The target is an XRE-family helix-turn-helix transcriptional regulator from Bacillota, modelled with this sequence: MKANKLLDLREDKNLTQADIAKTLNVNQTTYSRYERGDINIPLDILIKMALFFNTSIDYILNLTNEKKPYKRKR

The starting design is an 83-residue minibinder: SEEEEELLRRIRALGERFDEYAEDYRRKRGEISEEQKREIREYFDEAIDNHYEKIREFLGDDPEVERALDELRERIEEFYERQ

Predicted complex (target, then binder):
């Protein structure tokens, strides 16, 4: 079972690791390690990822197959 | 049920990630902005609300899952009250 769904989410948007790293304001090498599951993703970065991919942190962490994000209070 | 177990796993994972953040915040005081701290609170408030809705929608009255979520909410509230 894979550690997360970041690869799938990134490829669905047709983006490179460099593109996502720039968006998240993180080093590309660090992003690559997040994507592979080599290191834990800090909570603040994980939230930015969920917002960018329009999904939930639960989905990113492979805890659910429900891609739909949490309802916003807007 | 499968939905009960999924929700318990999601609540536990949210709790673990929040606990890691809280631990990091205590060690790194001054390196984490008040804006970031507020944004994380807002995200968790939304997440918790959505998980309560799922309990009602899929499980109805499930004290075990509700208790787990209540305990998580209380831990988060206590953290933000201590400042």
């Amino acid at each position: 079972m894979k550690a997360n769904k970041l690869l799938d989410l990134r490829e669905d948007k047709n983006l490179t690791q460099a593109d996502i790293a720039k968006t998240l304001n993180v080093n590309q090498t660090t992003y690559s390690r997040y994507e592979r599951g080599d290191i834990n993703i800090p909570l603040d970065i994980l939230i930015k990822m969920a917002l960018f991919f329009n999904t939930s942190i639960d989905y990113i962490l492979n805890l659910t197959n429900e891609k739909k994000p949490y309802k916003r209070k807007r | 049920s499968e939905e009960e177990e999924e929700l318990l796993r999601r609540i536990r994972a949210l709790g673990e990630r929040f606990d890691e953040y809280a631990e990091d915040y205590r060690r790194k005081r001054g390196e984490i902005s008040e804006e970031q701290k507020r944004e994380i609170r807002e995200y968790f408030d939304e997440a918790i609300d959505n998980h309560y809705e799922k309990i009602r929608e899929f499980l109805g009255d499930d004290p075990e899952v509700e208790r787990a979520l209540d305990e998580l909410r209380e831990r988060i509230e206590e953290f933000y009250e201590r400042q």

The target's site has a hydrophobic patch, including Leu43, Ile47, Ile57 and Leu61, bordered by acidic Asp44 and Asp58. A neighbouring stretch of loop carries Glu66, Tyr70 and a basic tail from Lys71 to Arg74. The binder meets this surface with its first two helices.

All structures and effects on binding here are computed from a predicted model of the interface, with nothing measured. Each round mutates the template, the best binder so far, and is judged against it.

Round 1 changes Arg10 to Trp in helix 1, where the arginine lies against target Asp58 and Thr64 and forms salt bridges with Asp58 and Glu66. The mutation is predicted to be very harmful. No reliable binding arrangement emerges, perhaps because a broad, rigid ring fits poorly where a flexible chain lay.

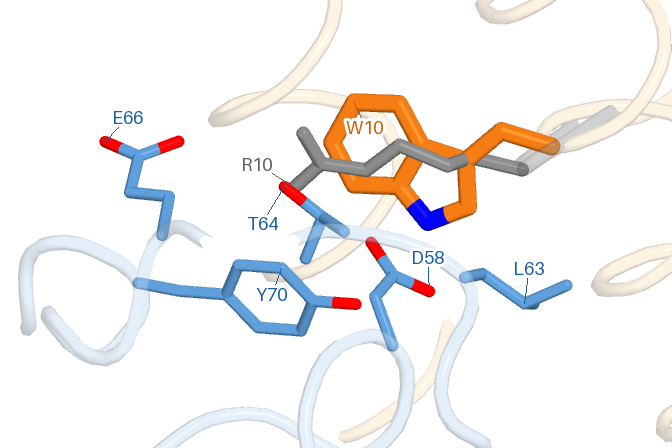
Arg10 to Trp is overlaid on the template's pose near target Asp58, Thr64 and Glu66, with the old side chain gray, the new one orange and target residues blue. Each close-up shows one of several predicted models, with close polar atoms joined by dashes; the discussion ignores those that don't recur across predictions.

Round 2 tries Ala13 to Leu, at a helix 1 position that grazes target Leu63. Affinity is expected to fall sharply. The binder cannot be placed with confidence, and there may be too little room here for leucine.

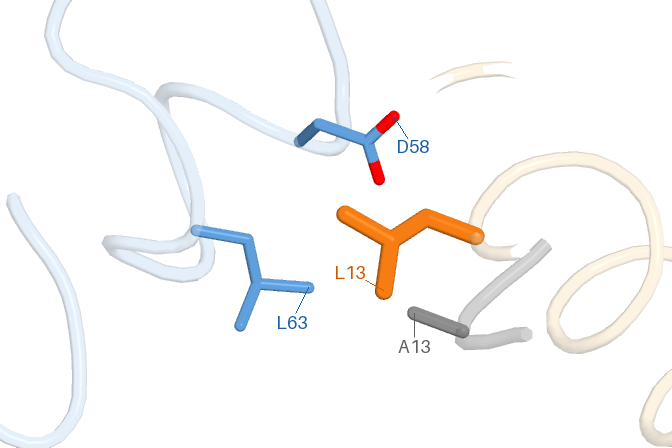
Ala13 to Leu is shown beside target Asp58 and Leu63.

Round 3 pairs Arg17 to Tyr in helix 1 with Glu46 to Pro in helix 2. Arg17 hydrogen-bonds to the backbone of target Ile41 and touches Leu61, while Glu46 makes a salt bridge with target Arg72 and a hydrogen bond to the Lys73 backbone. The pair is predicted to be severely harmful, leaving the complex uncertain. Proline could disrupt the helix, though either mutation may be responsible.

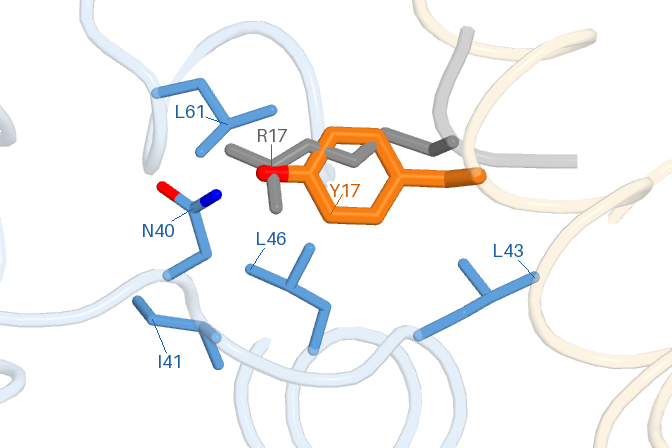
Arg17 to Tyr appears with target Ile41, Leu43 and Leu61.

Round 4 combines Arg17 to Phe with Ile40 to Trp, replacing that same arginine and a helix 2 contact with target Ile47. This is expected to reduce affinity greatly. Without a dependable model, crowding by the two rings is only a guess.

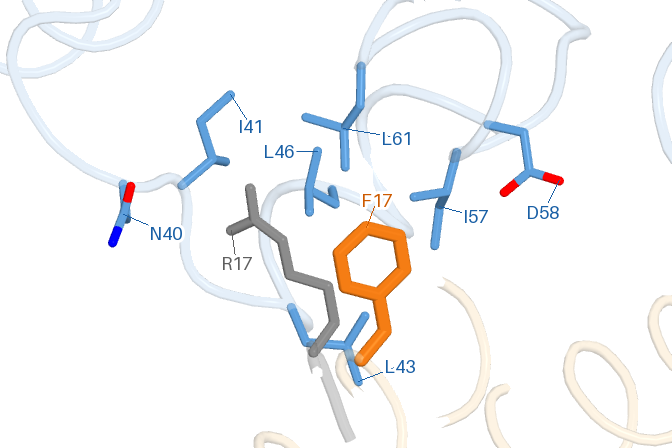
Arg17 to Phe is drawn among target Ile41, Leu43, Ile57 and Leu61.

In round 5, Leu14 to Val alters a helix 1 residue resting on target Ile57. The predicted harm is large, and the binder's placement becomes unclear. Valine is shorter and branches next to the backbone, so it may reach the patch poorly.

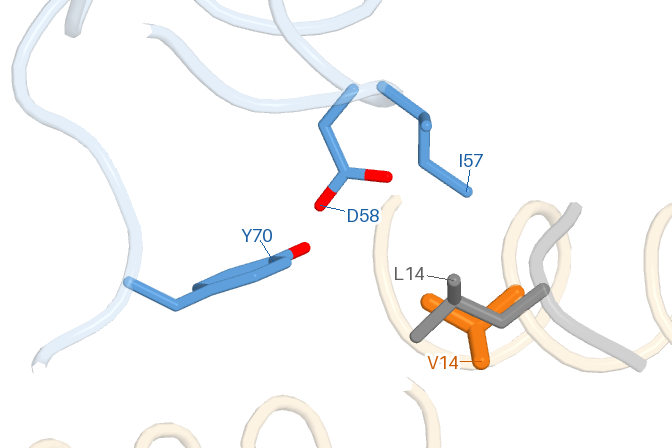
Leu14 to Val is shown with target Ile57, Asp58 and Tyr70.

Round 6 makes two helix 1 mutations, Glu6 to Gln and Tyr21 to Ile. The glutamate hydrogen-bonds to target Thr64, and the tyrosine covers target Leu43. Together they are expected to reduce affinity steeply, with no trustworthy complex. Losing the ring's cover is a plausible cause, but it is not tested alone.

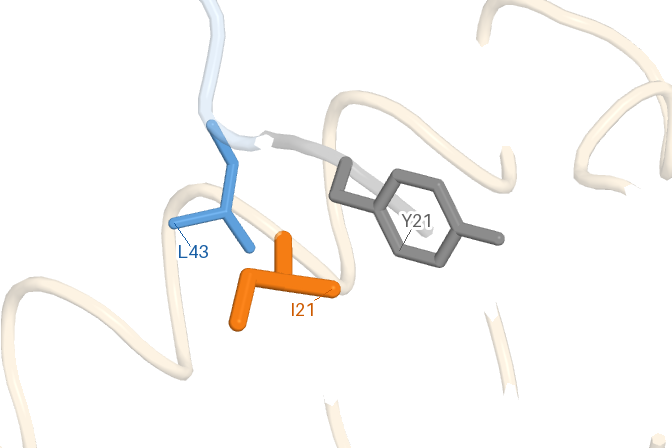
Tyr21 to Ile appears beside target Leu43.

Round 7 brings Arg10 to Val, Leu14 to Ile and Asn50 to Ile. The first two sit by target Asp58 and Ile57, respectively; Asn50, in helix 2, touches target Tyr70 and Lys71 and hydrogen-bonds to the latter's backbone. The set is predicted to be harmful. Val10 meets target Asp58 and Leu63, Ile14 loses target Ile57, and Ile50 keeps only target Tyr70. Salt bridges from binder positions 10, 49 and 54 disappear, which probably adds to the cost.

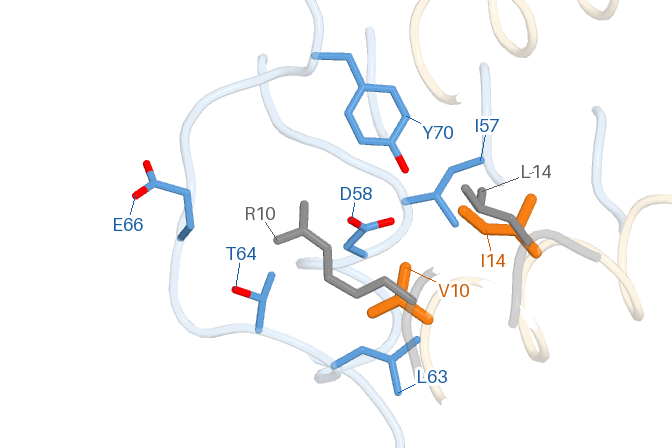
Arg10 to Val and Leu14 to Ile are drawn near target Ile57, Asp58 and Leu63.

Round 8 applies Arg10 to Asp and Arg17 to Ile, replacing the partners of target Asp58 and Ile41. Much lower affinity is expected. No convincing arrangement is found, and repulsion between the new aspartate and the target's nearby acids may contribute.

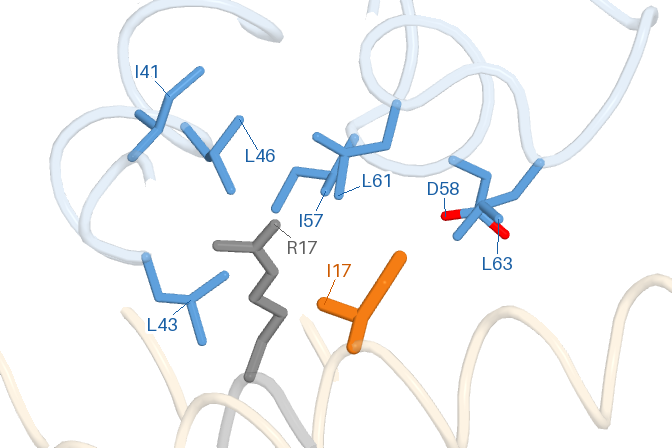
Arg17 to Ile is shown among target Ile41, Leu43 and Leu61.

Round 9 changes Arg9 to Glu, where helix 1 only brushes target Leu63. This is predicted to be highly harmful, and the binding mode is unresolved. So faint a contact does not explain the result, although the charge reversal could act at a distance.

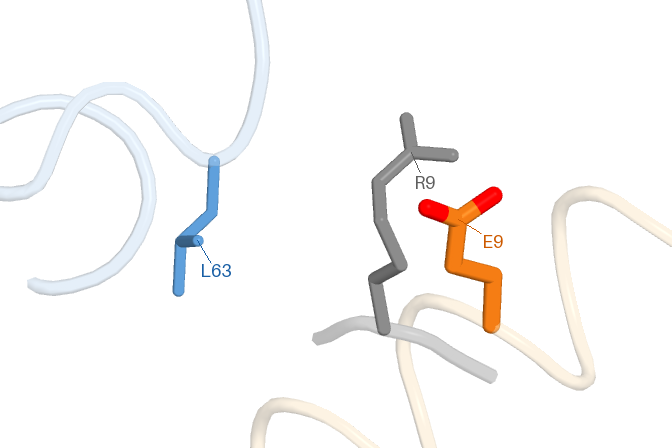
Arg9 to Glu appears next to target Leu63.

Round 10 couples Arg10 to Met with Lys54 to Glu in helix 2. Both original residues form salt bridges with target Glu66. The mutations are expected to reduce affinity drastically, and yield no credible complex. Target Glu66 would lose both partners and face another acid, a likely penalty.

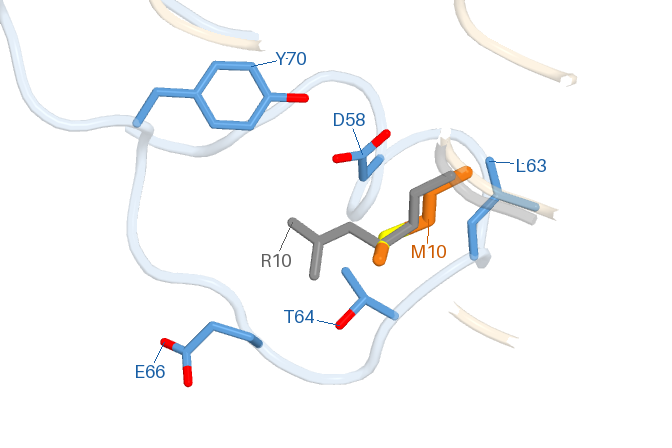
Arg10 to Met is drawn with target Asp58, Thr64 and Glu66.

Round 11 alters helix 2 with Gln36 to Tyr, Glu39 to Asp and Asn50 to His. Gln36 hydrogen-bonds to target Asp44, Glu39 has no consistent partner, and Asn50 lies against target Tyr70 and Lys71. The combination is predicted to be helpful and becomes the template. Tyr36 rests on target Asp44, His50 keeps target Tyr70 and hydrogen-bonds to Glu66, and Asp39 remains free. Binder Ile40 also moves from target Ile47 to Leu43. Either new ring could improve the fit, but this round cannot separate them.

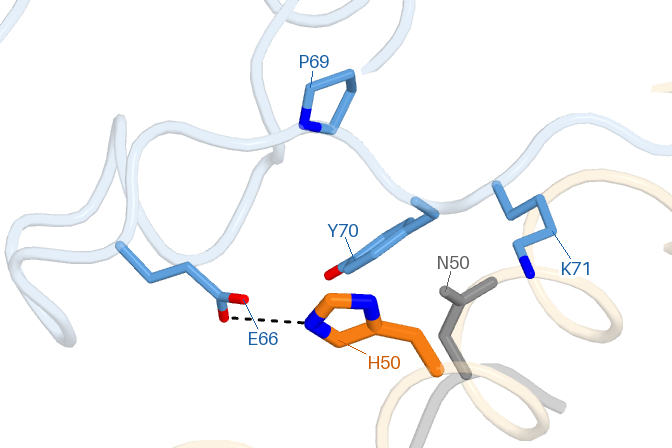
Asn50 to His is shown near target Glu66, Tyr70 and Lys71.

Round 12 tries Tyr21 to Arg, Tyr36 to His and His50 to Arg, at rings touching target Leu43, Asp44 and Tyr70, respectively. A major loss of affinity is expected. The complex is too uncertain to inspect, but reduced aromatic packing is a reasonable suspect.

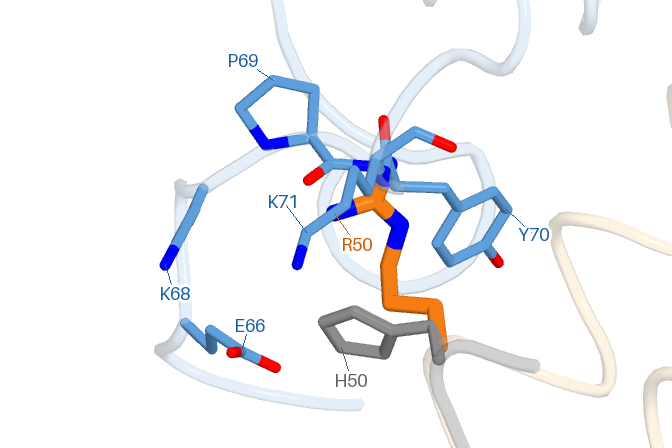
His50 to Arg is overlaid on the template's pose beside target Glu66, Tyr70 and Lys71.

Round 13 joins Arg10 to Met with Ile40 to Ala, changing the arginine by target Asp58 and the isoleucine on target Leu43. These are expected to enhance affinity, and both are carried forward. Met10 lies against target Asp58, Ala40 skims target Ile47, and binder Glu20 gains target Leu43, while binder Glu6 and Leu14 lose contacts. Arginine is evidently dispensable here, and a smaller residue at 40 may let the helices settle differently. The contrast with round 10 casts suspicion on Lys54 to Glu, although the templates differ.

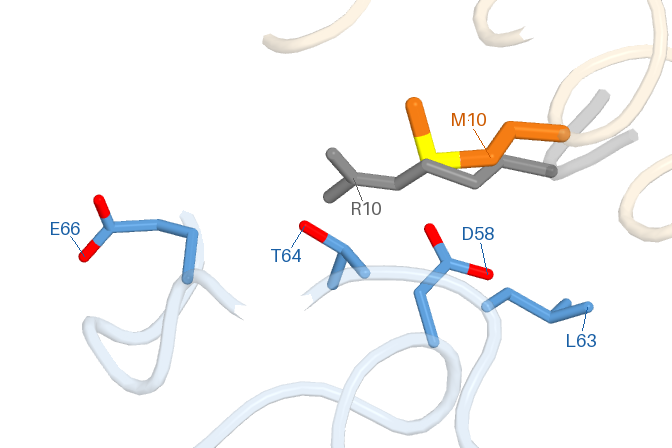
Arg10 to Met appears among target Asp58, Leu63, Thr64 and Glu66.

Round 14 makes the single reversion Tyr36 to Gln, where the ring now contacts target Leu43 and Asp44. It is predicted to be very harmful. Glutamine regains its hydrogen bond to Asp44, but the binder shifts and loses packing contacts with target Leu43, Tyr70 and Arg72. Tyr36 therefore matters in this template, probably because its broad surface steadies the binder's position.

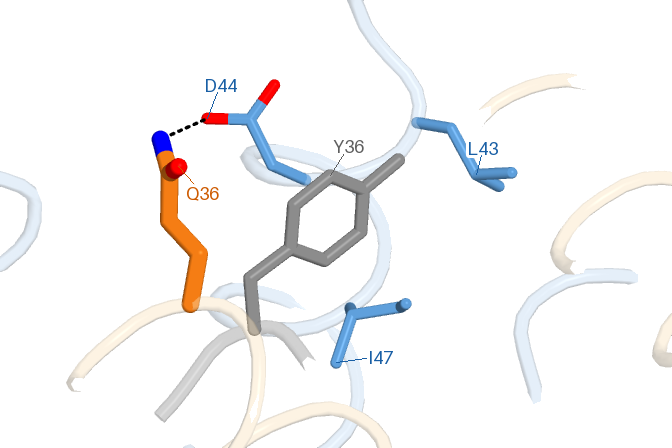
Tyr36 to Gln is drawn with target Leu43, Asp44 and Ile47.

Round 15 combines Tyr36 to Val, Asp39 to Tyr and His50 to Tyr. Tyr36 covers target Leu43 and Asp44, Asp39 now touches target Ile47, and His50 meets target Tyr70. Affinity is expected to drop heavily, with no clear binding mode. Removing the ring at 36 may be enough, given the previous round.

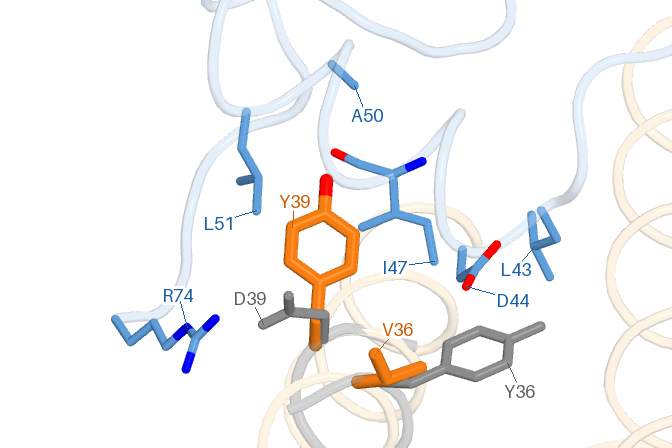
Asp39 to Tyr and Tyr36 to Val are overlaid on the template's pose near target Leu43, Asp44, Ile47 and Arg74.

Round 16 changes His51 to Tyr, at a helix 2 position against target Tyr70. The mutation is predicted to be harmless but offers no clear gain, so the template stands. Tyrosine makes only glancing contact with Tyr70, suggesting that close packing here is not essential.

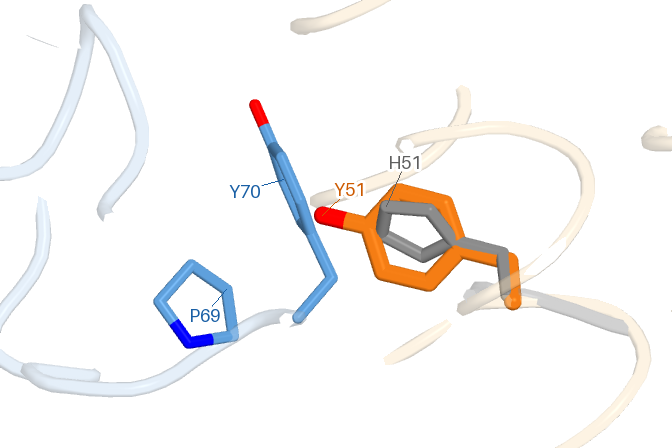
His51 to Tyr is shown by target Pro69 and Tyr70, with the template overlaid on the new pose.

Round 17 pairs Glu6 to Lys with Asp45 to Asn. Glu6 now just brushes target Leu63 and Thr64, and Asp45, in helix 2, touches target Lys73. Expected affinity is about unchanged, and neither mutation is kept. The new residues find no lasting partners and binder His51 loses target Tyr70, so these contacts seem to contribute little.

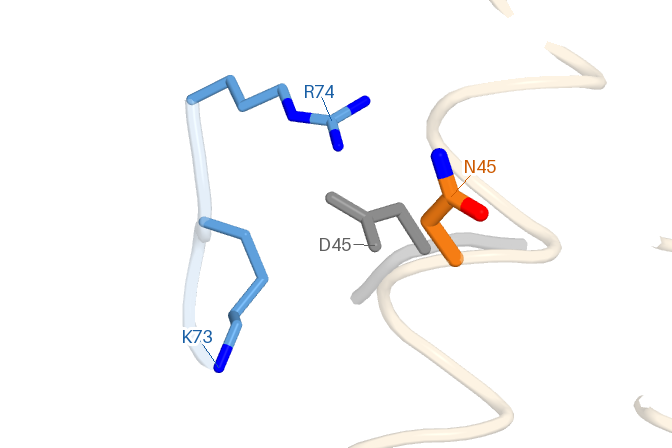
Asp45 to Asn appears beside target Lys73 and Arg74.

Round 18 tries Glu42 to Asp in helix 2, where the glutamate scarcely reaches target Arg74. This is predicted to be helpful and enters the template. Asp42 sits against Arg74 in a salt bridge, and binder Tyr36 gains contact with target Ile47. The shorter chain probably holds the same charge in a better position, with less flexibility to lose.

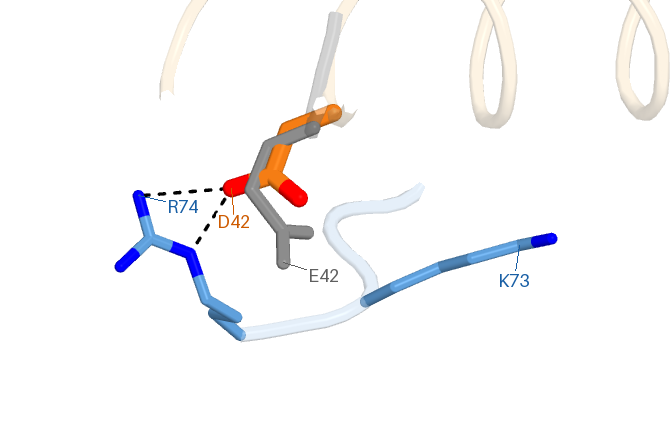
Glu42 to Asp is drawn with target Lys73 and Arg74.

The best design overall carries Arg10 to Met, Gln36 to Tyr, Glu39 to Asp, Ile40 to Ala, Glu42 to Asp and Asn50 to His, and is predicted to bind far better than the start: SEEEEELLRMIRALGERFDEYAEDYRRKRGEISEEYKRDARDYFDEAIDHHYEKIREFLGDDPEVERALDELRERIEEFYERQ

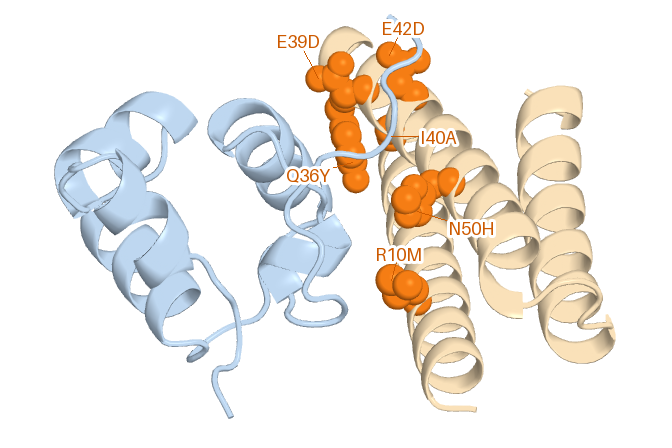
The final complex shows the target in pale blue and the binder in pale orange, with side chains that differ from the start as orange spheres.

For this target, the predictions favor a binder that covers the hydrophobic patch with aromatic side chains. Binder Tyr36, across target Leu43, Asp44 and Ile47, has the clearest support, while binder Tyr21 and Tyr43 cover target Leu43 and Ile57. They also favor acids along helix 2 facing the basic tail: Asp42 and Asp39 at target Arg74, Glu46 at target Arg72, and Asp49 and the more tolerant Asp45 at target Lys73. Flexible Met10, small Ala40 and His50 against target Tyr70 suit the modelled binder too, though each arrived with other mutations.

The predictions argue against a bulky ring at binder position 10, leucine at 13, valine at 14, an acid at 9, and trading the ring at 36 for glutamine's hydrogen bond. Replacing binder Arg17, Tyr21 or Lys54, or putting proline in helix 2, also looks risky, on the weaker evidence of combined mutations.